# Editing a minibinder against a blue-light sensor

The target is an FAD-dependent sensor of blue light from Sphingomonadaceae, possibly just one domain of it.

Target sequence: MYSLLYASRSTLPPSEADAEVEAIVSAGRSRNEQAHVTGCLIFGAGRFAQILEGEQSAVEDIMRSILRDTRHTDVTILQQGEVASRRFADWGLGYAGPSLFVQRLIARPVSEALRGSSRGMSDLIDVMIEFYAQQTLHSAPRRSD

Starting binder: DFDELEKLYKRMEKKLKEKPDEEVEEMFVMMKFLMREYRRSGNPPEAEELGREIEKEFDKLAK

Structure prediction before any mutation:
């Protein structure tokens, strides 16, 4: 099982962000399901952060599309490699943001992770796992573990 | 202070068991990490402000 975590800077104007991010999430869910990739996307504080889990070639294919997307820039791979088990098992893509709470929650972990802090990376992944778990608990078709 | 955050956490947990709510879910995750930060660093001023904001928004939903 391959895992890739990245962060990036949004190029979206605040007035357009809601609609554009909704489109990103919708397309991402379809793309991830077709490729058997799962993960979580967070948008807040002018940044995106996403983790992708799946077959290495599938994750790399998706990452090529992400790198070409003009709705963000300064894409930085924070962590990647094999993981022992899938942590995002049920849904193609969990999503959180851009509420004040999400912005406050991710600001420090993202900043620390961008500076190479393993604590920052771990905290960011933990946030993603928690949002994913809460969303899974409320989705009947995806309540299984 | 931590005791008040814990009380708020339990109120949110009860609300989520009664009804799913995306906004409450976001606040609940925030509360988990805010309480974690208190354990690591004590009572930073930013955490107190954020705790008050969470309580304010949660109280709106309870009405």
């Amino acid at each position: 099982m391959y895992s890739l975590l990245y962060a990036s800077r949004s190029t979206l104007p605040p007035s357009e962000a809601d609609a554009e991010v909704e489109a990103i999430v919708s397309a991402g869910r379809s793309r991830n399901e077709q490729a058997h990739v799962t993960g979580c996307l967070i948008f807040g504080a002018g940044r995106f952060a996403q983790i992708l889990e799946g077959e290495q070639s599938a994750v790399e294919d998706i990452m090529r599309s992400i790198l070409r997307d003009t709705r963000h820039t300064d894409v930085t791979i924070l962590q990647q490699g094999e993981v022992a088990s899938r942590r995002f098992a049920d849904w193609g893509l969990g999503y959180a943001g851009p509420s004040l709470f999400v912005q406050r929650l991710i600001a420090r972990p993202v900043s620390e992770a961008l500076r190479g802090s393993s604590r920052g990376m771990s905290d960011l992944i933990d946030v993603m796992i928690e949002f994913y778990a809460q969303q899974t608990l409320h989705s009947a078709p995806r309540r299984s573990d | 202070d931590f005791d008040e955050l814990e009380k708020l956490y339990k109120r949110m947990e009860k609300k989520l068991k009664e009804k799913p709510d995306e906004e409450v879910e976001e606040m609940f995750v925030m509360m988990k990490f805010l309480m974690r930060e208190y354990r690591r660093s004590g009572n930073p001023p930013e955490a107190e402000e954020l705790g008050r904001e969470i309580e304010k928004e949660f109280d709106k939903l309870a009405k």

All structures and outcomes here are computed predictions, and none comes from an experiment.

## Candidate 1

Problem: What does Glu25→Ser/Arg36→Lys do in the binder's second helix?

Solution: Predicted affinity is about the same. The starting binder has no reliable modelled position on the target. Here Lys36 forms a salt bridge with target Glu130, while the small Ser25 only grazes target Gln134 and His138. These contacts bring no clear benefit, so the starting binder remains the working design.

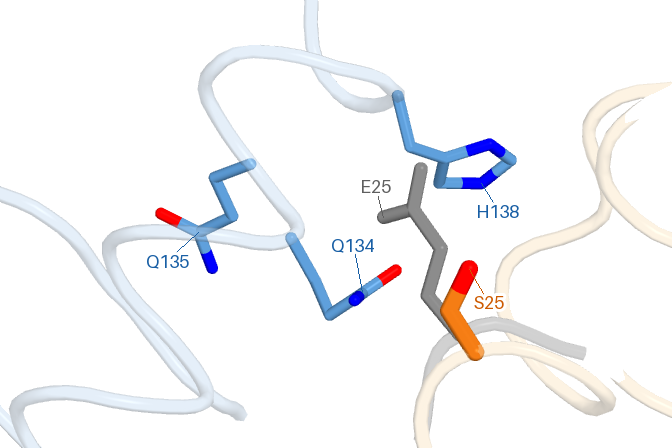
Glu25→Ser near target Gln134, Gln135 and His138, with the old side chain gray, the new one orange and target residues blue. Here and below, any dashes link polar atoms that lie close in one sampled model; the text follows the consensus of the predictions, so the two can differ.

## Candidate 2

Problem: How does the binder respond to Glu26→Ile/Met30→Tyr/Glu37→Gln, also in the second helix?

Solution: Predicted affinity hardly moves. Removing two negative charges and adding an aromatic ring leaves the binder's placement uncertain, with no dependable contacts to interpret. The edits are dropped.

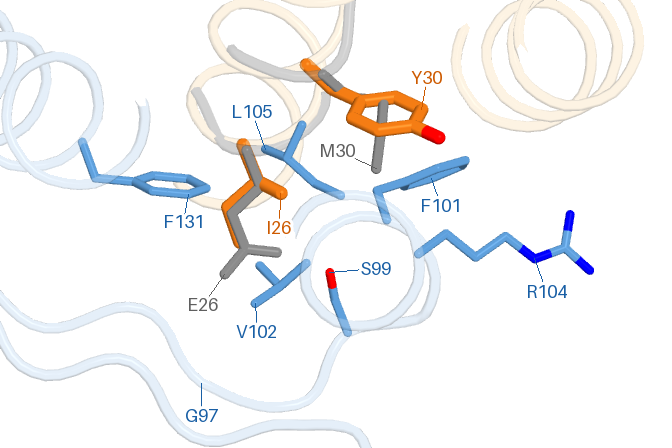
Glu26→Ile/Met30→Tyr with target Ser99, Phe101, Val102, Arg104, Leu105 and Phe131.

## Candidate 3

Problem: What follows from Glu25→Asn/Phe33→Ile?

Solution: Predicted affinity is essentially unchanged. With a neutral amide at binder position 25 and a smaller hydrophobe at 33, the binder still finds no convincing fit. Neither edit is kept.

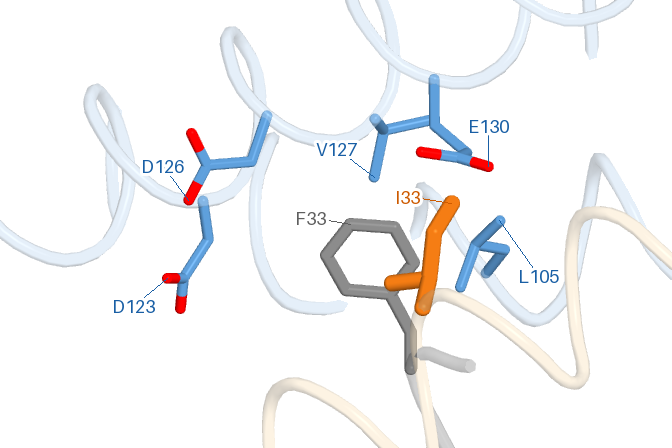
Phe33→Ile with target Leu105, Asp123, Asp126, Val127 and Glu130.

## Candidate 4

Problem: What happens with Glu25→Ile alone?

Solution: Predicted affinity is higher. The binder now takes a credible position, with Ile25 resting against target Gln135. Glutamate and the candidates carrying serine or asparagine here do not achieve this gain, suggesting that the spot favors a nonpolar side chain able to cover the carbon atoms of glutamine. This becomes the working design.

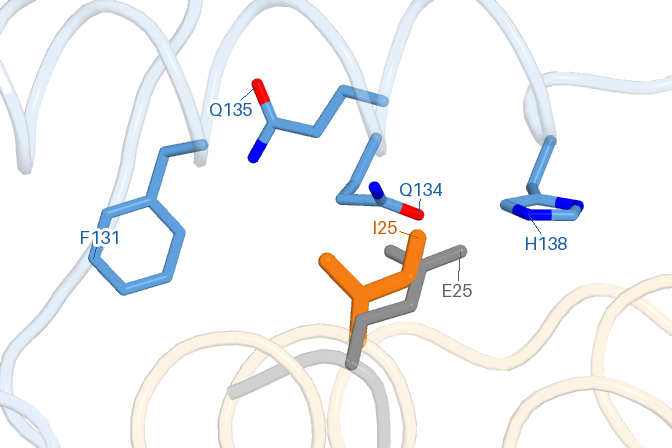
Glu25→Ile with target Phe131, Gln134, Gln135 and His138.

## Candidate 5

Problem: How does Glu26→Asp/Val29→Ser/Glu53→Gln, spanning the second and third helices, compare?

Solution: Predicted affinity is much lower, and the binder's placement becomes uncertain again. In the working design, Glu26 hydrogen-bonds to target Ser99 and touches target Val102 and Phe131. Binder Val29 nestles against target Glu130, Phe131 and Gln134, and binder Glu53 pairs with target Arg104. The edits take away reach, nonpolar surface and charge at once, so no single cause stands out. They are discarded.

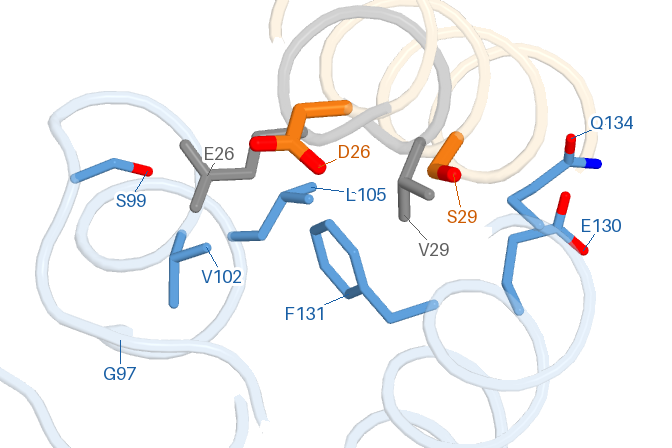
Glu26→Asp/Val29→Ser with target Ser99, Val102, Glu130, Phe131 and Gln134.

## Candidate 6

Problem: What is the effect of Val29→Thr, which swaps a methyl for a hydroxyl?

Solution: The result is lower predicted affinity, again without a reliable fit. Threonine has nearly the shape of valine, so polarity is the likely trouble where the binder meets target Glu130, Phe131 and Gln134. A hydroxyl is costly to bury without a partner, which could also apply to the serine tried here. Val29 stays.

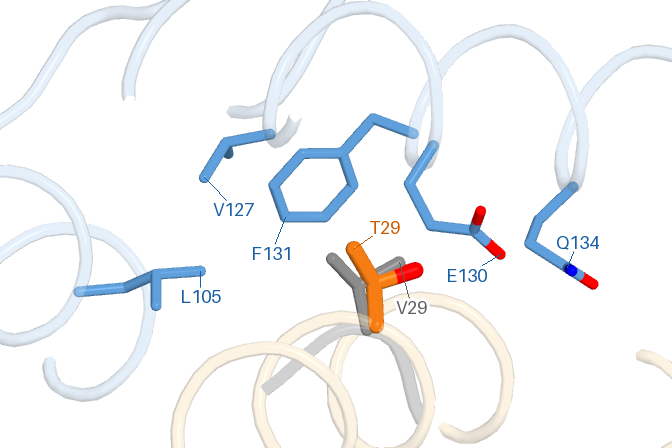
Val29→Thr with target Leu105, Val127, Glu130, Phe131 and Gln134.

## Candidate 7

Problem: What does Phe28→Tyr/Met30→Val do in the second helix?

Solution: This pair gives higher predicted affinity. Binder Tyr28 lies against target Gln134, as the phenylalanine does. Where Met30 spreads over target Phe101, Arg104 and Leu105, the compact Val30 keeps just Phe101, and binder Ile25 now reaches target His138. The helix may seat more closely, though the two edits cannot be judged separately. Both enter the working design.

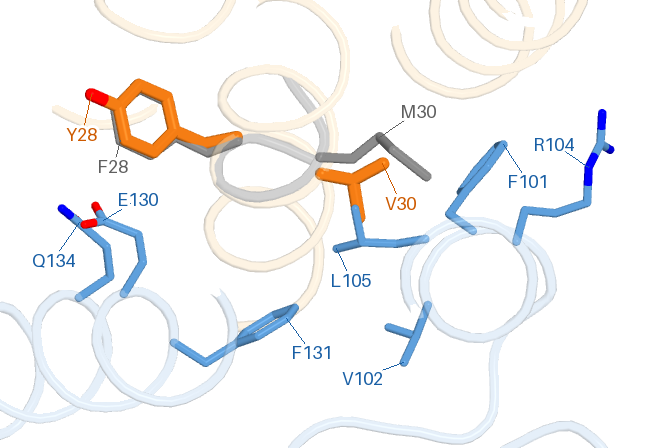
Phe28→Tyr/Met30→Val with target Phe101, Arg104, Leu105 and Gln134.

## Candidate 8

Problem: What comes of Gly42→Ile/Ile54→Val/Leu61→Tyr, in the third helix and the loop before it?

Solution: Predicted affinity is higher. Binder Gly42 has no lasting contact, whereas Ile42 leans on target Arg108, whose long carbon stem suits a hydrophobic neighbor. Binder Val54 preserves the contact with target Phe101, position 61 stays off the interface, and binder Glu49 gains a salt bridge with target Arg104. The new contacts plausibly help, but no edit is isolated. All three are carried forward.

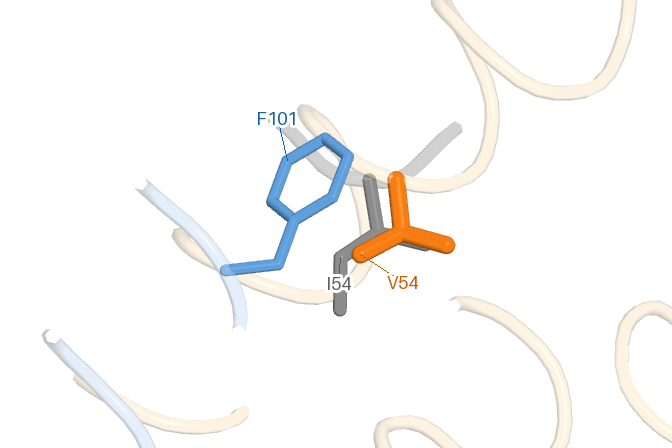
Ile54→Val beside target Phe101.

## Candidate 9

Problem: How does the working design take Glu26→Ser/Met27→Phe/Glu49→Val?

Solution: Predicted affinity comes out lower. The short Ser26 loses the hydrogen bond to target Ser99 and only skims target Val102 and Phe131. Val49 cannot maintain the salt bridge with target Arg104, while Phe27 simply takes over methionine's contact with target Phe101. The polar losses probably outweigh new packing by binder Ile25 and Val30. The candidate is set aside.

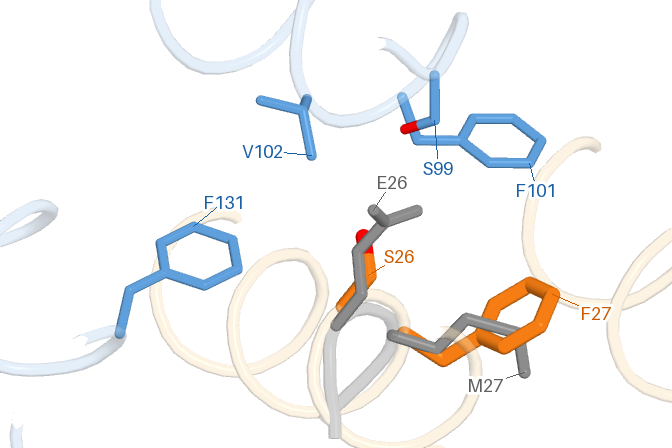
Glu26→Ser/Met27→Phe with target Ser99, Phe101, Val102 and Phe131.

## Candidate 10

Problem: What if three binder glutamates are shortened, with Glu37→Asp/Glu49→Ser/Glu57→Ala?

Solution: Together they yield higher predicted affinity. Asp37 keeps the salt bridge with target Arg108, Ser49 holds target Arg104 by a hydrogen bond instead of a salt bridge, and Ala57 still touches target Phe101. Binder Ile25 adds contact with target Gln135, and binder Val30 with target Val102.

There are apparent costs: binder Glu53 lets go of target Arg104, and like charges approach, binder Asp37 near target Asp123 and binder Arg36 near target Arg108. A snugger fit, or less charge beside the target's aromatic ring, may compensate. The three edits join the working design as a set.

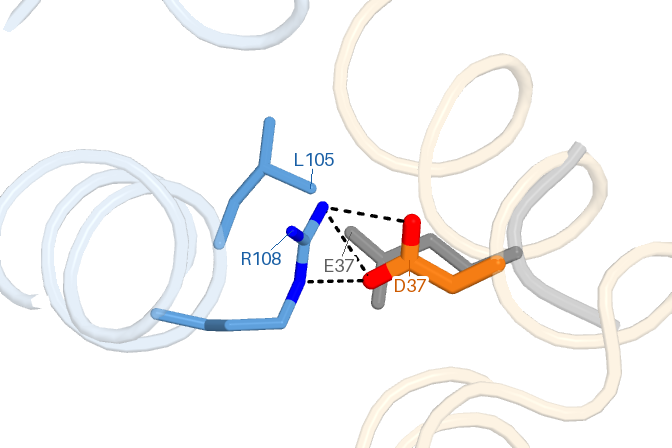
Glu37→Asp with target Leu105 and Arg108.

## Candidate 11

Problem: What does Glu13→Lys/Asn43→Asp/Lys63→Gln do to the binder?

Solution: Predicted affinity stays roughly level. These positions lie in the first helix, a loop and the chain's end, and none holds a contact with the target before or after. That probably explains why their charges matter little. The working design is unchanged.

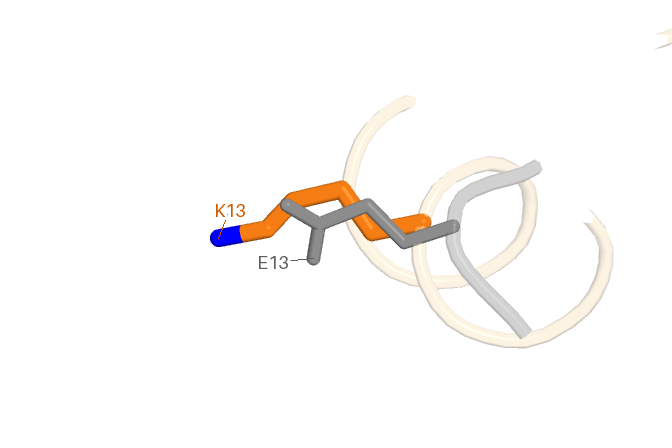
Glu13→Lys, with no target residue close enough to draw.

## Candidate 12

Problem: What is the outcome of Glu53→Asp in the third helix?

Solution: Predicted affinity is lower. Binder Glu53 only brushes target Phe101 and Arg104, while Asp53 forms a salt bridge with that arginine. Packing shifts elsewhere: binder Ile25 trades target Gln135 for Phe131, and binder Arg36 stops resting on target Asp123, though other contacts appear. The contacts do not clearly explain the loss. Aspartate's poor helix-forming tendency may contribute, and Glu53 is retained.

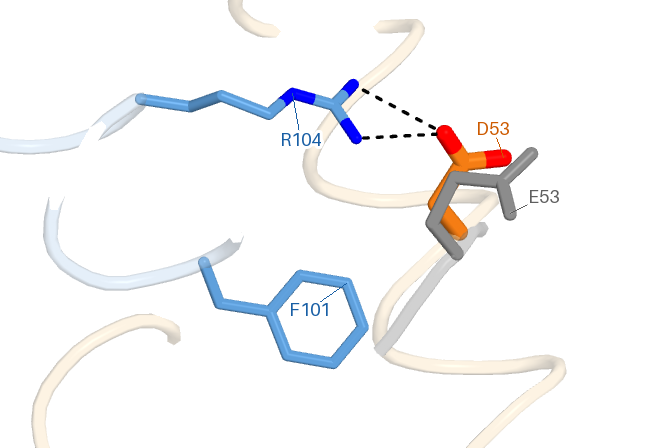
Glu53→Asp with target Phe101 and Arg104.

## Candidate 13

Problem: What does Asn43→Asp do by itself?

Solution: There is no clear change in predicted affinity. This binder loop position makes no sustained contact with the target as either amide or acid, and the edit is not adopted.

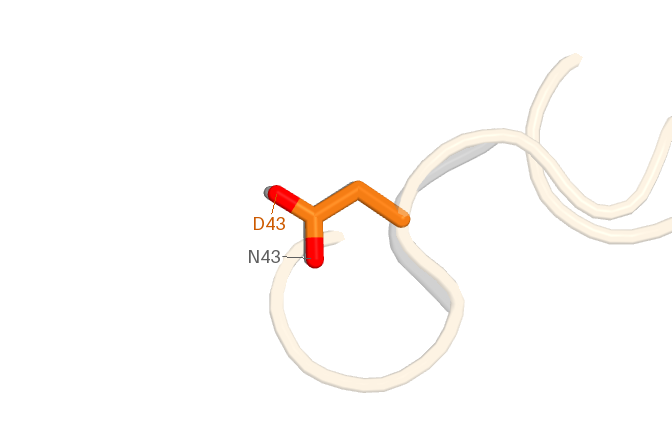
Asn43→Asp, with no target residue within drawing range.

## Candidate 14

Problem: And what does Glu13→Lys do by itself?

Solution: Predicted affinity is again about the same. The charge reversal sits in the binder's first helix, away from the interface, where the target appears indifferent to it. Glu13 stays.

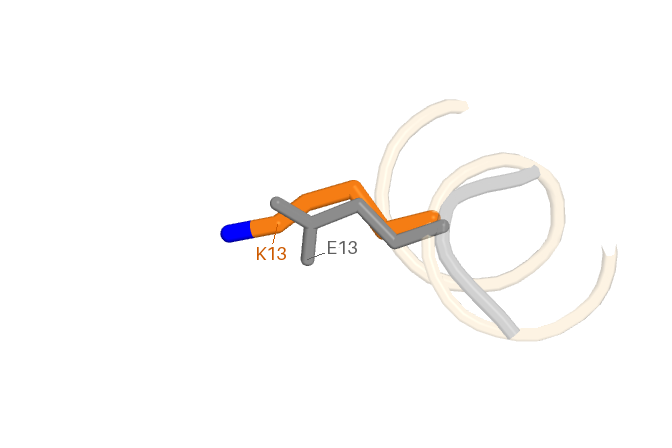
Glu13→Lys, with no target residue nearby to show.

## Candidate 15

Problem: How does Leu16→Asn/Leu34→Trp/Ile42→Lys fare?

Solution: Predicted affinity is far lower. In the first helix, Asn16 exchanges leucine's packing against target His138 for a hydrogen bond to target Gln134. Leu34 scarcely meets target Leu105, while the bulky Trp34 presses on target Arg104, which loses its bonds to binder Glu46 and Ser49. Lys42 gives up isoleucine's contacts with target Arg108 and Arg119. Crowding and charge repulsion may both contribute, and the edits are rejected.

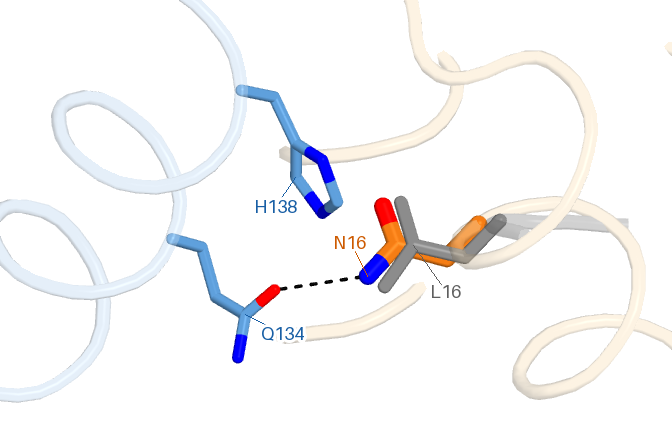
Leu16→Asn with target Gln134 and His138.

## Candidate 16

Problem: What happens with Pro20→Ala in the binder's first loop?

Solution: Predicted affinity holds about steady. Alanine touches target His138 as proline does, and binder Val30 picks up target Leu105 without evident benefit. Either small nonpolar residue seems adequate, so the working design keeps Pro20.

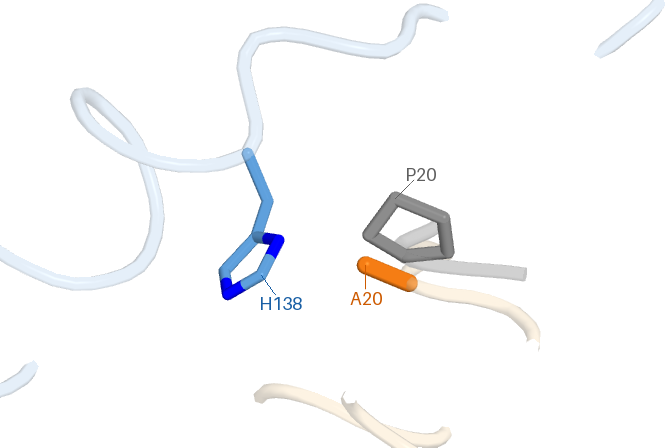
Pro20→Ala beside target His138.

## Candidate 17

Problem: What results from Pro20→Arg/Phe33→Met/Ile42→Val?

Solution: The candidate has much lower predicted affinity. Arg20 keeps contact with target His138, hydrogen-bonds to its backbone and reaches target Ser139. Met33 meets the same target residues as phenylalanine, namely Leu105, Asp126, Val127 and Glu130, but a flexible chain may fill that space less well than a ring. The shorter Val42 loses target Arg108 and Arg119, and binder Ile25 and Val30 lose target Gln135 and Val102, respectively. Any of the edits could contribute, and none is kept.

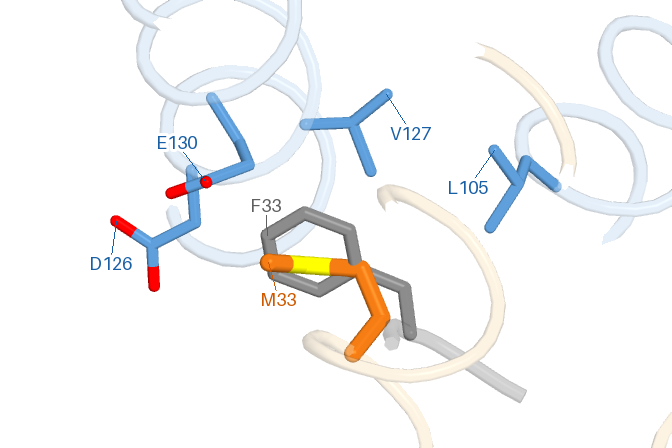
Phe33→Met with target Leu105, Asp126, Val127 and Glu130.

## Candidate 18

Problem: How does Leu16→His/Glu26→Gln/Leu34→Ala compare with the working design?

Solution: Its predicted affinity is lower. His16 leaves target His138 to touch and hydrogen-bond with target Gln134. Gln26 preserves glutamate's contacts with target Ser99 and Val102, and Ala34, like leucine, only grazes target Leu105. Binder Arg36 no longer rests on target Asp123, though some packing is gained elsewhere. Losing the leucines or the charge at position 26 could matter, but the cause is unresolved. The edits are dropped.

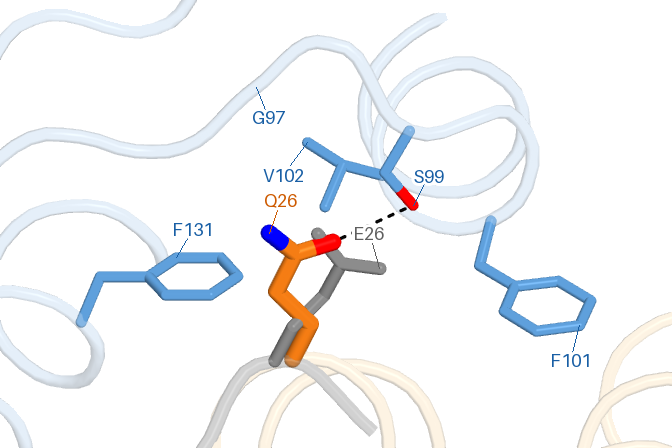
Glu26→Gln with target Ser99, Phe101, Val102 and Phe131.

## Candidate 19

Problem: What does Val54→Arg do in the third helix?

Solution: Predicted affinity is much lower, and the binder shifts on the target. Val54 sits against target Phe101, whereas Arg54 ends up by target Thr76 and Leu78. Binder Ile42 loses target Arg108 and Arg119, and binder Glu46 loses its salt bridge with target Arg104. A long, charged side chain apparently cannot occupy a spot that accepts valine or isoleucine. Val54 stays.

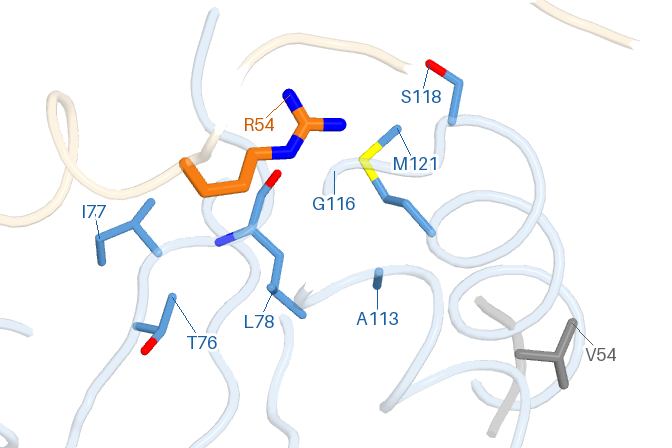
Val54→Arg, with the old binder laid onto the new pose, near target Thr76, Ile77 and Leu78.

## The resulting design

Candidate 10 is the best overall, with a confidently modelled interface and far higher predicted affinity than the starting binder. It carries Glu25→Ile/Phe28→Tyr/Met30→Val/Glu37→Asp/Gly42→Ile/Glu49→Ser/Ile54→Val/Glu57→Ala/Leu61→Tyr.

Final binder: DFDELEKLYKRMEKKLKEKPDEEVIEMYVVMKFLMRDYRRSINPPEAESLGREVEKAFDKYAK

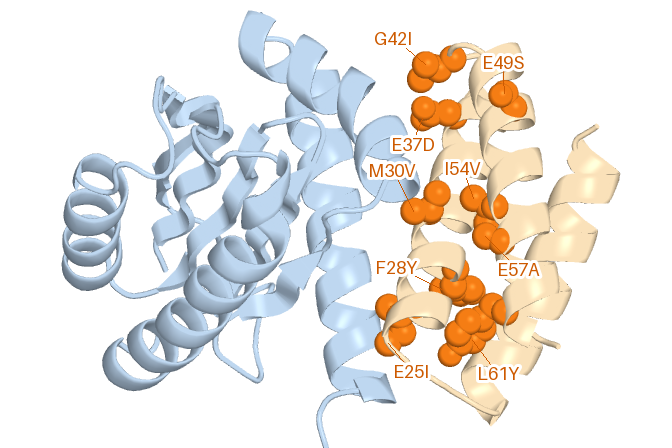
The whole final complex, with the target pale blue, the binder pale orange and side chains that differ from the start as orange spheres.

## What this target wants

The predictions favor nonpolar side chains along the binder's second helix. Single edits support this most directly for Ile25, against target Gln134, Gln135 and His138, and for Val29, against target Glu130, Phe131 and Gln134. Binder Phe33 covers target Leu105 and Val127, while binder Leu16 and Pro20 meet target His138. Around target Phe101, the favored design places the binder's hydrophobic Met27, Val30, Leu50, Val54 and Ala57.

Polar partners border this packing. Binder Glu26 reaches target Ser99, binder Glu46 and Ser49 engage target Arg104, and binder Asp37 pairs with target Arg108. The binder's positive Lys32, Arg36 and Arg40 meet the target's acidic patch of Asp123, Asp126 and Glu130. Binder Ile42 lies against target Arg108 and Arg119, contacts missing with lysine or valine there.

The predictions disfavor a hydroxyl at binder position 29, arginine at 54 and aspartate at 53, even with its added salt bridge. Shortening Glu26, making position 16 polar and replacing Ile42 also accompany lower predicted affinity, though only alongside other edits. Charge changes away from the interface make little predicted difference.